# Mutating a nanobody against a Bacillota acylphosphatase

Target, acylphosphatase from Bacillota: MTFKKKLRKFQNNYVSNKVKNTVIPKFKTSPIVRKKIIFSGKVQKVGFRFETFELANKLELKGYVKNTNNNTVELEVQGEEERIDFLIKNMINLKRAKVVDVEIVEIPLLEDESDFIIIKG

Starting nanobody, numbered sequentially along the chain: QVQLQESGGGLVQAGGSLRLSCAASGSISSRLTLGWYRQAPGKEREFVAGIDILDNTEYADSVKGRFTISRDNAKNTVYLQMNSLKPEDTAVYYCAVSSTWSRDPIEPSESRYPYWGQGTQVTVSS

Predicted complex (target, then binder):
């Protein structure tokens, strides 16, 4: 295991423990929607995708997160809208990052999606 | 689809108060930034107040200290409390929702707002 891989694993363990301790509010039932979301700012190489992944799974959301070639992070997320809003708020407030813009487009639901995953760029 | 419906407008004496409501039907996920705009007769539509997903607020200078924007996500509703009303506040008031959020000031150009209500008339008599 290289030094960089060992640092990445340590950072991932930190994020996992942070998300494990995050208090999830009781959500009111809301419509199931799918959104494509672009986060801009200082959002790459700061554990953004892994925190999105951990929190999305805790929120029982489906979809993916990936880095783009334009220094943004792309997220497709499906589930109850109140849970998606909570995810967005947490990612905007992530202290390790600096989100300066968010764009969102509602897109058609996918029927056979069982997971939330990280797509390697 | 998001549809927006304003209510609470009417005729009020100067110095009085009104509370506008904007009810959204459909998904609230389109409400990263929500705003109130107004248009007086013969004038261009102008920004009044905005609120974002983090509850940060912004106000036009002409209404600061007199108007308050708030929202209740459980009711899919945004409010504009208007106190100390003046005749120059007479206008049609519009609710608008943006599909974008920015850390910069909320006062975005109208082109950022894909969803608009039909407007509600507020008339302030002297």
């Amino acid at each position: 295991m290289t030094f960089k891989k060992k640092l990445r694993k340590f950072q991932n363990n930190y994020v996992s423990n942070k998300v494990k301790n995050t208090v999830i509010p009781k959500f009111k039932t809301s419509p199931i929607v799918r959104k494509k979301i672009i986060f801009s700012g200082k959002v790459q190489k700061v554990g953004f995708r892994f925190e999105t992944f951990e929190l999305a799974n805790k929120l029982e959301l489906k979809g993916y997160v990936k880095n783009t070639n334009n220094n943004t992070v792309e997220l497709e997320v499906q589930g109850e809208e109140e849970r998606i809003d909570f995810l967005i708020k947490n990612m905007i407030n992530l202290k390790r990052a600096k989100v300066v813009d968010v764009e969102i487009v509602e897109i058609p639901l996918l029927e056979d999606e069982s997971d939330f995953i990280i797509i390697k760029g | 689809q998001v549809q927006l419906q304003e209510s609470g407008g009417g005729l009020v004496q100067a110095g009085g108060s009104l509370r506008l409501s904007c009810a959204a039907s459909g998904s609230i996920s389109s409400r990263l930034t929500l705003g109130w705009y107004r248009q007086a007769p013969g004038k261009e539509r102008e920004f009044v107040a905005g609120i974002d997903i983090l509850d940060n607020t912004e106000y036009a200078d002409s209404v600061k200290g007199r108007f308050t924007i708030s929202r209740d996500n459980a009711k899919n509703t945004v409010y504009l409390q208007m106190n100390s009303l003046k005749p120059e506040d007479t206008a049609v008031y519009y609710c608008a929702v943006s599909s974008t959020w920015s850390r910069d000031p909320i006062e975005p150009s109208e082109s950022r707002y894909p969803y608009w209500g039909q407007g509600t008339q507020v008339t302030v008599s002297s």

All structures and effects described here came from computational prediction, and no binding was measured.

## 1. R31Q and T100R

Arg31 in the nanobody's CDR1 had no stable target contact, while Thr100 in CDR3 rested against the target's Glu103. The modelled interaction got stronger, and this variant became the parent sequence. Gln31 made no lasting contact either, but Arg100 formed salt bridges with target Asp101 and Glu103. Charge pairing with this acidic strand was the likely benefit, although the mutations were not tested separately here.

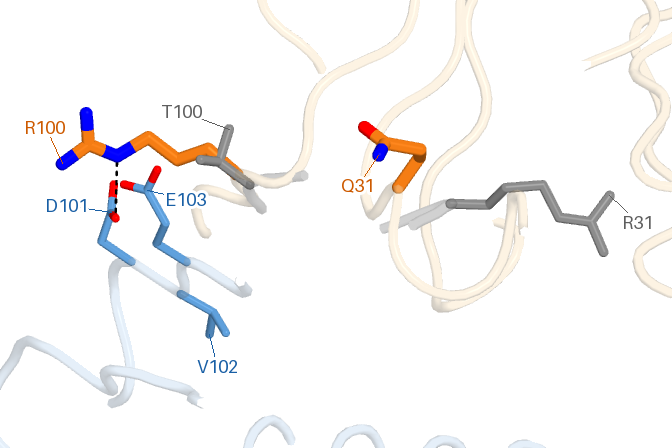
T100R and R31Q with target Asp101, Val102 and Glu103; old side chains are gray, new ones orange and target residues blue. The close-ups each come from a single predicted structure, whose polar contacts are dashed; the text goes by what most predictions agree on, which may be fewer bonds.

## 2. S99V

CDR3's Ser99 paired backbone to backbone with target Ile104, and its side chain also hydrogen-bonded to that residue's backbone. Valine was expected to reduce affinity. It kept the backbone pairing but lost the side-chain bond. Its branched shape may also have fitted poorly beside the strand.

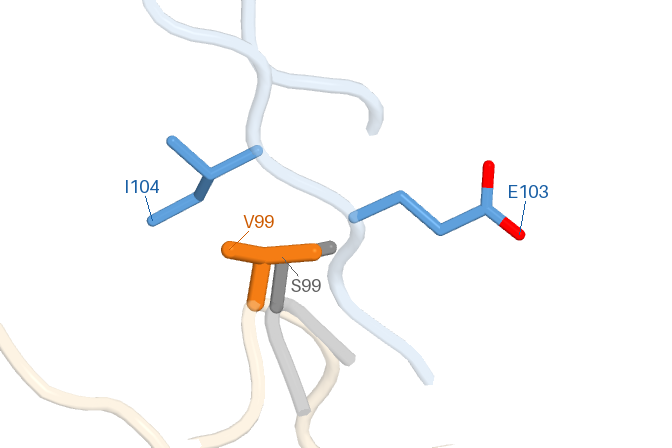
S99V with target Glu103 and Ile104.

## 3. S29R and R103K

Ser29 in CDR1 hydrogen-bonded to target Lys35 and Glu81. Arg103 in CDR3 bonded to the backbone of target Ile92 and Val99, and paired with and lay against Val100. The modelled interaction was essentially unchanged, so the parent sequence stayed. Arg29 formed salt bridges with target Glu81, Glu82 and Asp85, while Lys103 retained only the Val100 contacts. A gain and a loss may have cancelled.

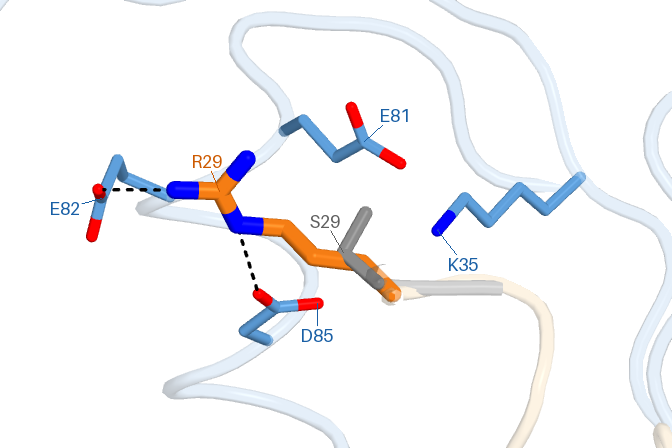
S29R with target Lys35, Glu81, Glu82 and Asp85.

## 4. R103M

This mutation replaced only Arg103, the nanobody's link to the backbone of target Ile92 and Val99. The modelled interaction got weaker. Methionine kept the Val100 contacts and touched target Lys98, but it cannot donate side-chain hydrogen bonds. Arginine's guanidinium group, a good partner for backbone carbonyls, probably supplied something that packing could not.

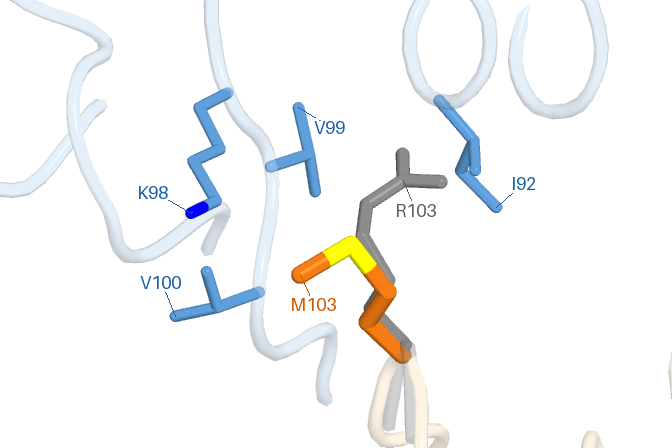
R103M with target Ile92, Lys98, Val99 and Val100.

## 5. S30W and W101L

CDR1's Ser30 hydrogen-bonded to target Lys35. CDR3's Trp101 lay against target Ile92, Val99, Asp101 and Val102, pairing with the Val102 backbone. Together, the mutations were expected to reduce affinity sharply. The nanobody could no longer be placed reliably, so no new contacts could be read. Leucine may have been too small for the tryptophan's site, or Trp30 too bulky for its own.

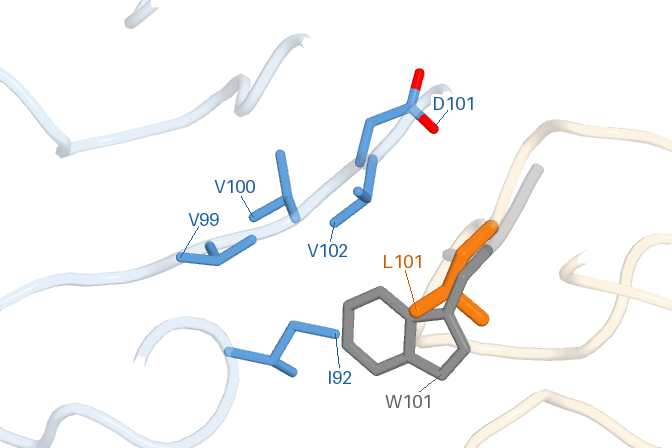
W101L with target Ile92 and Val99 through Val102.

## 6. S29L and R100T

Ser29 bonded to target Lys35 and Glu81, and Arg100 paired with target Asp101 and Glu103. With both replaced, the modelled interaction got weaker. Leu29 found no consistent partner, and Thr100 only grazed target Val102 and Glu103. The nanobody also shifted: its Ser27 and Ser30 lost their hydrogen bonds, while its Gln31 reached target Lys35 and Asp85. Lost polar contacts in either loop could have been responsible.

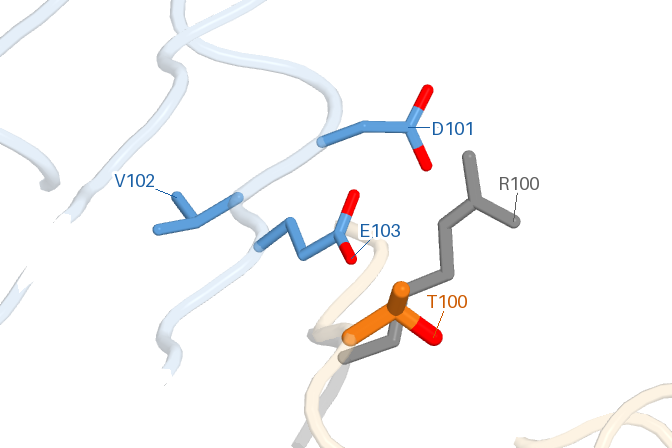
R100T with target Asp101, Val102 and Glu103.

## 7. S99G

Glycine removed the Ser99 side chain that bonded to the backbone of target Ile104. Predicted affinity stayed about level, and the parent sequence was retained. The backbone pairing survived, and the nanobody's Arg100 gained packing against target Glu103. Serine's hydroxyl therefore looked dispensable, which suggested that valine's problem had been its shape.

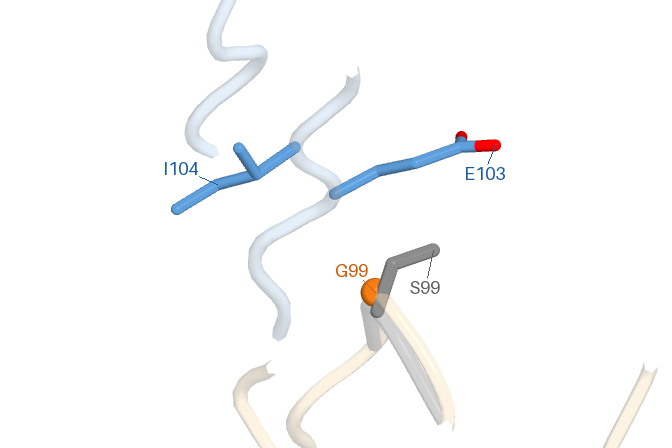
S99G with target Glu103 and Ile104.

## 8. S99G and R103F

Here Ser99, beside target Ile104, was changed along with Arg103, which reached the backbone of target Ile92 and Val99. The modelled interaction became much weaker. Both new residues kept their backbone pairing, but Phe103 lost arginine's side-chain hydrogen bonds. Since S99G alone had been neutral, R103F was the likely cause, perhaps because a rigid, nonpolar ring suited that polar site badly.

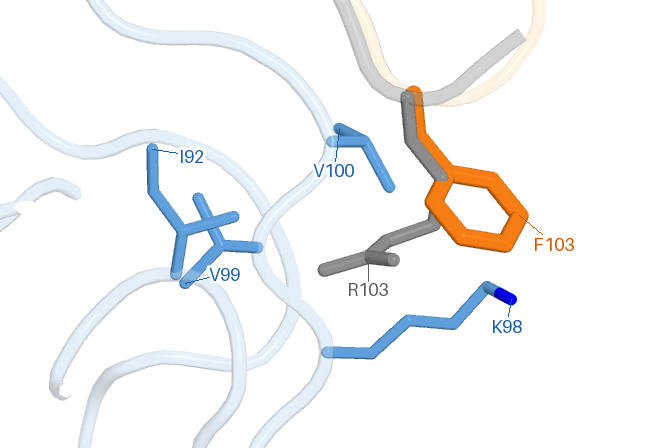
R103F with target Ile92, Lys98, Val99 and Val100.

## 9. S99N

Ser99, with its bonds to the backbone of target Ile104, was next changed to asparagine. This was expected to enhance affinity, and the variant became the parent sequence. Asn99 preserved the hydrogen bonding and also packed against Ile104. The slightly longer side chain apparently added contact without disturbing the strand pairing.

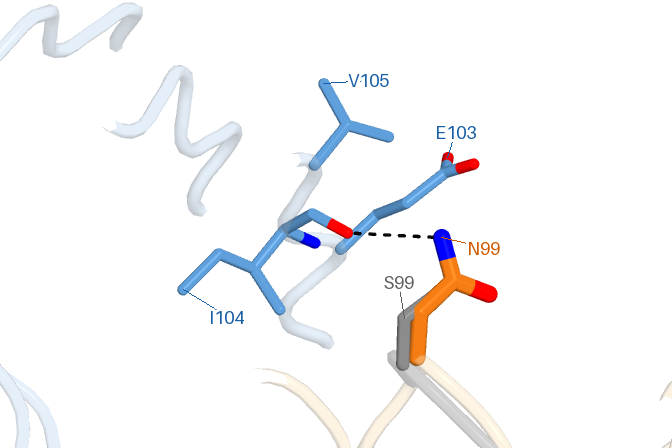
S99N with target Glu103, Ile104 and Val105.

## 10. S30E and N99F

Ser30 bonded to target Lys35, while Asn99 bonded to and rested on target Ile104. A far weaker modelled interaction followed. Glu30 lost the Lys35 bond and sat among target Glu81, Glu82 and Asp85, close to like charges. Phe99 kept only the backbone pairing. Repulsion and a poorly fitting ring were both plausible, and this variant could not separate them.

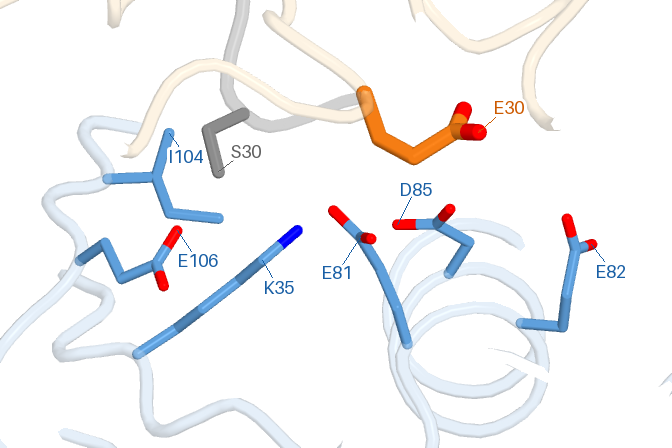
S30E with target Lys35, Glu81, Glu82, Asp85, Ile104 and Glu106.

## 11. R100L

In the current parent sequence, Arg100 formed a salt bridge with target Asp101. Swapping it for leucine was expected to reduce affinity. Leu100 leaned on target Glu103 but offered no counter-charge. This single mutation supported the idea that the acidic strand rewards a positive residue.

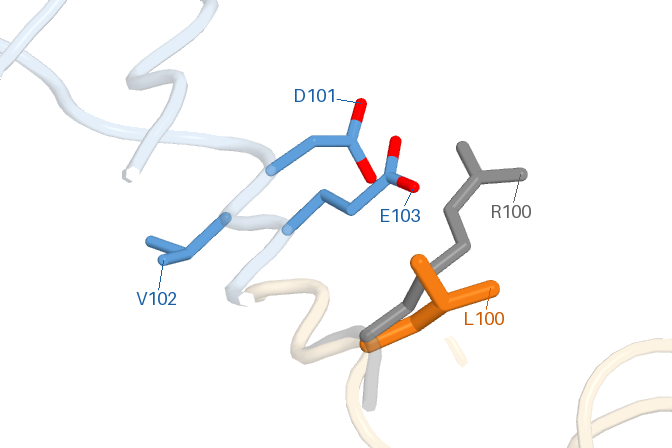
R100L with target Asp101, Val102 and Glu103.

## 12. W101E

Trp101 covered target Ile92 and the stretch from Val99 to Val102. With glutamate there, the modelled interaction got drastically weaker. No dependable binding position emerged. Replacing a broad ring with a negative charge, on a mostly hydrophobic patch beside target Asp101, probably removed a central anchor.

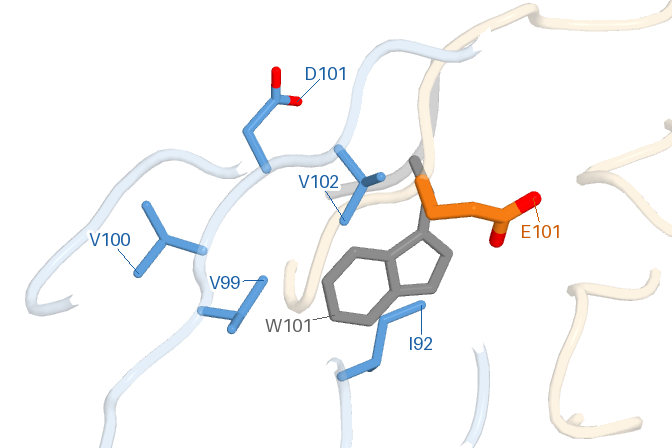
W101E with target Ile92 and Val99 through Val102.

## 13. N99P

Proline replaced Asn99, which both hydrogen-bonded to and packed against target Ile104. The modelled interaction held roughly steady, and Asn99 was kept. Pro99 lost the side-chain bond but retained the packing and the backbone pairing, presumably through its carbonyl. The nanobody's Ser30 also gained a bond to target Glu106. A snug fit seemed to matter more at position 99 than side-chain polarity.

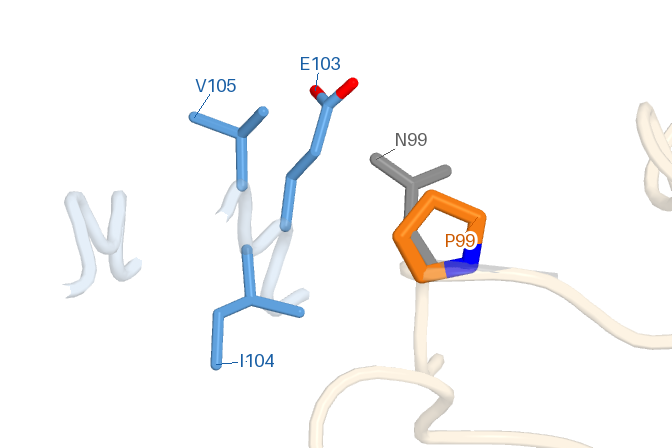
N99P with target Glu103, Ile104 and Val105.

## 14. I53E

Ile53 in CDR2 sat against Ile88 and Lys89 on a target helix. Glutamate was expected to reduce affinity substantially. Glu53 touched target Ile92 but formed no salt bridge with Lys89, instead coming near Asp85. Lost hydrophobic packing and charge repulsion probably both contributed.

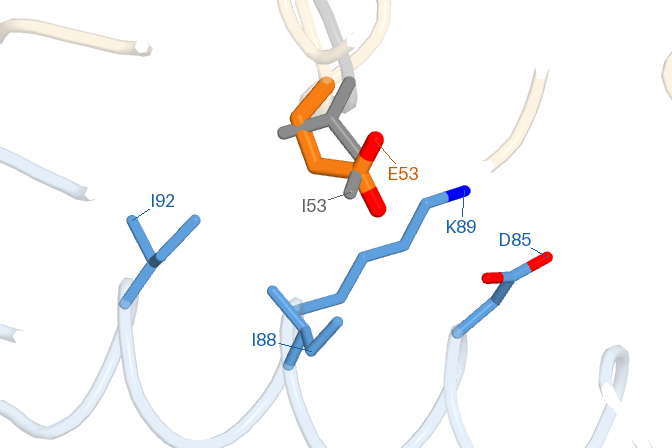
I53E with target Asp85, Ile88, Lys89 and Ile92.

## 15. S27E

CDR1's Ser27 hydrogen-bonded to target Glu81. The modelled interaction weakened when it became glutamate. Glu27 lost that bond and only brushed target Glu106, to which the nanobody's Ser29 now bonded. An acidic side chain was probably a poor substitute for a hydrogen-bond donor next to Glu81.

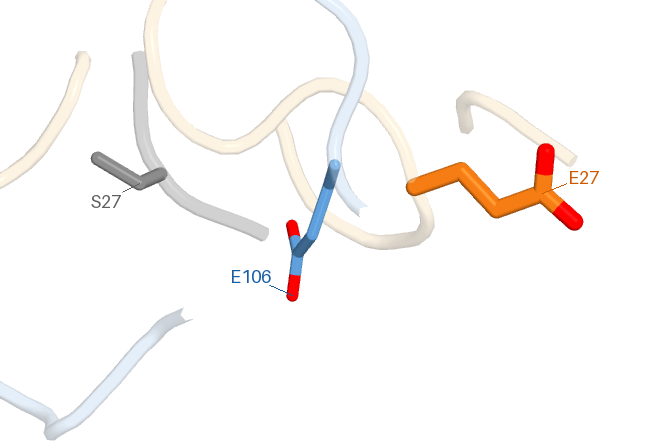
S27E with target Glu106, the old nanobody overlaid on the new pose.

## 16. S27N and R112Y

Ser27, the partner of target Glu81, was mutated together with CDR3's Arg112, which had no persistent target contact. The pair was expected to reduce affinity. Asn27 still bonded to Glu81 and Tyr112 remained unengaged, although the nanobody's Leu54 lost contact with target Ile92. These contacts did not clearly explain the result or implicate either mutation.

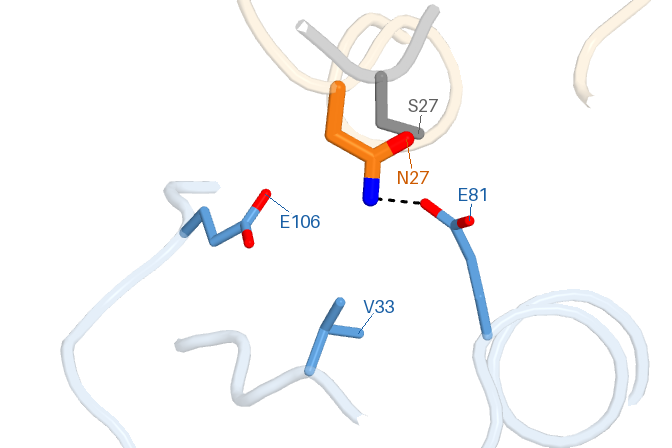
S27N with target Val33, Glu81 and Glu106.

## 17. S29Y

Ser29 bonded to target Lys35 and Glu81 and also rested against Glu81. With tyrosine, the modelled interaction got stronger, and the mutation was kept. Tyr29 gave up serine's bonds but spread across target Glu81, Glu82 and Asp85, hydrogen-bonding to Glu82. A broad ring with a polar tip probably suited this helix surface, which arginine had also reached but leucine had not.

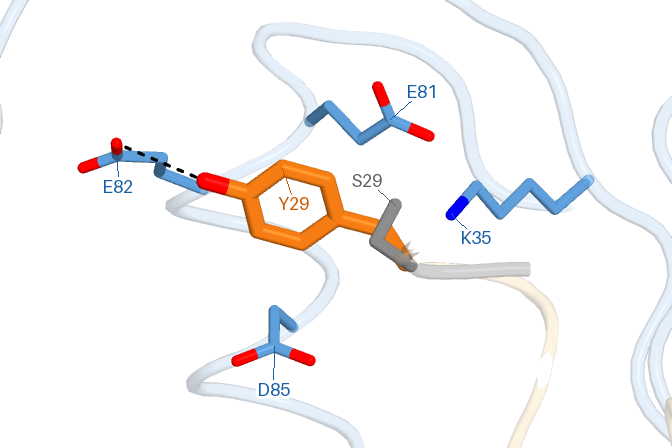
S29Y with target Lys35, Glu81, Glu82 and Asp85.

## The final design and what the target wants

The best design carried S29Y, R31Q, S99N and T100R, with a confidently predicted interface and a much stronger modelled interaction than the starting nanobody.

Final sequence: QVQLQESGGGLVQAGGSLRLSCAASGSIYSQLTLGWYRQAPGKEREFVAGIDILDNTEYADSVKGRFTISRDNAKNTVYLQMNSLKPEDTAVYYCAVSNRWSRDPIEPSESRYPYWGQGTQVTVSS

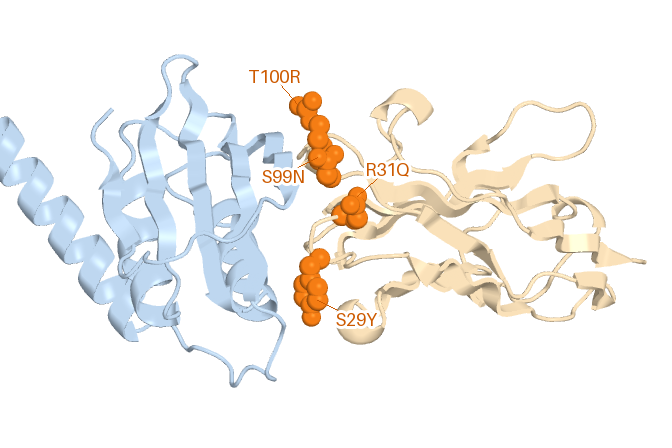
The final complex, with the target pale blue, the nanobody pale orange and the mutated side chains as orange spheres.

The predictions favored a CDR3 that pairs its backbone with the target strand at Val100, Val102 and Ile104. Along that loop, they favored compact Asn or Pro at 99, positive Arg at 100, the large Trp at 101, and Arg at 103 to reach the backbone of target Ile92 and Val99. The nanobody's Ser102 bonded to target Asp101 but was never varied.

Against the target's helical face, the predictions favored hydrophobic Ile53, accompanied by the untested Leu54. In CDR1, they favored Tyr29 across the acidic patch, with Ser27 and Ser30 bonding to target Glu81 and Lys35, though Ser30 was only changed alongside other residues.

The changes to avoid, by these predictions, were valine at 99, losing the charge at 100, replacing Trp101, nonpolar residues at 103, and negative charges facing target Glu81, Glu82 or Asp85.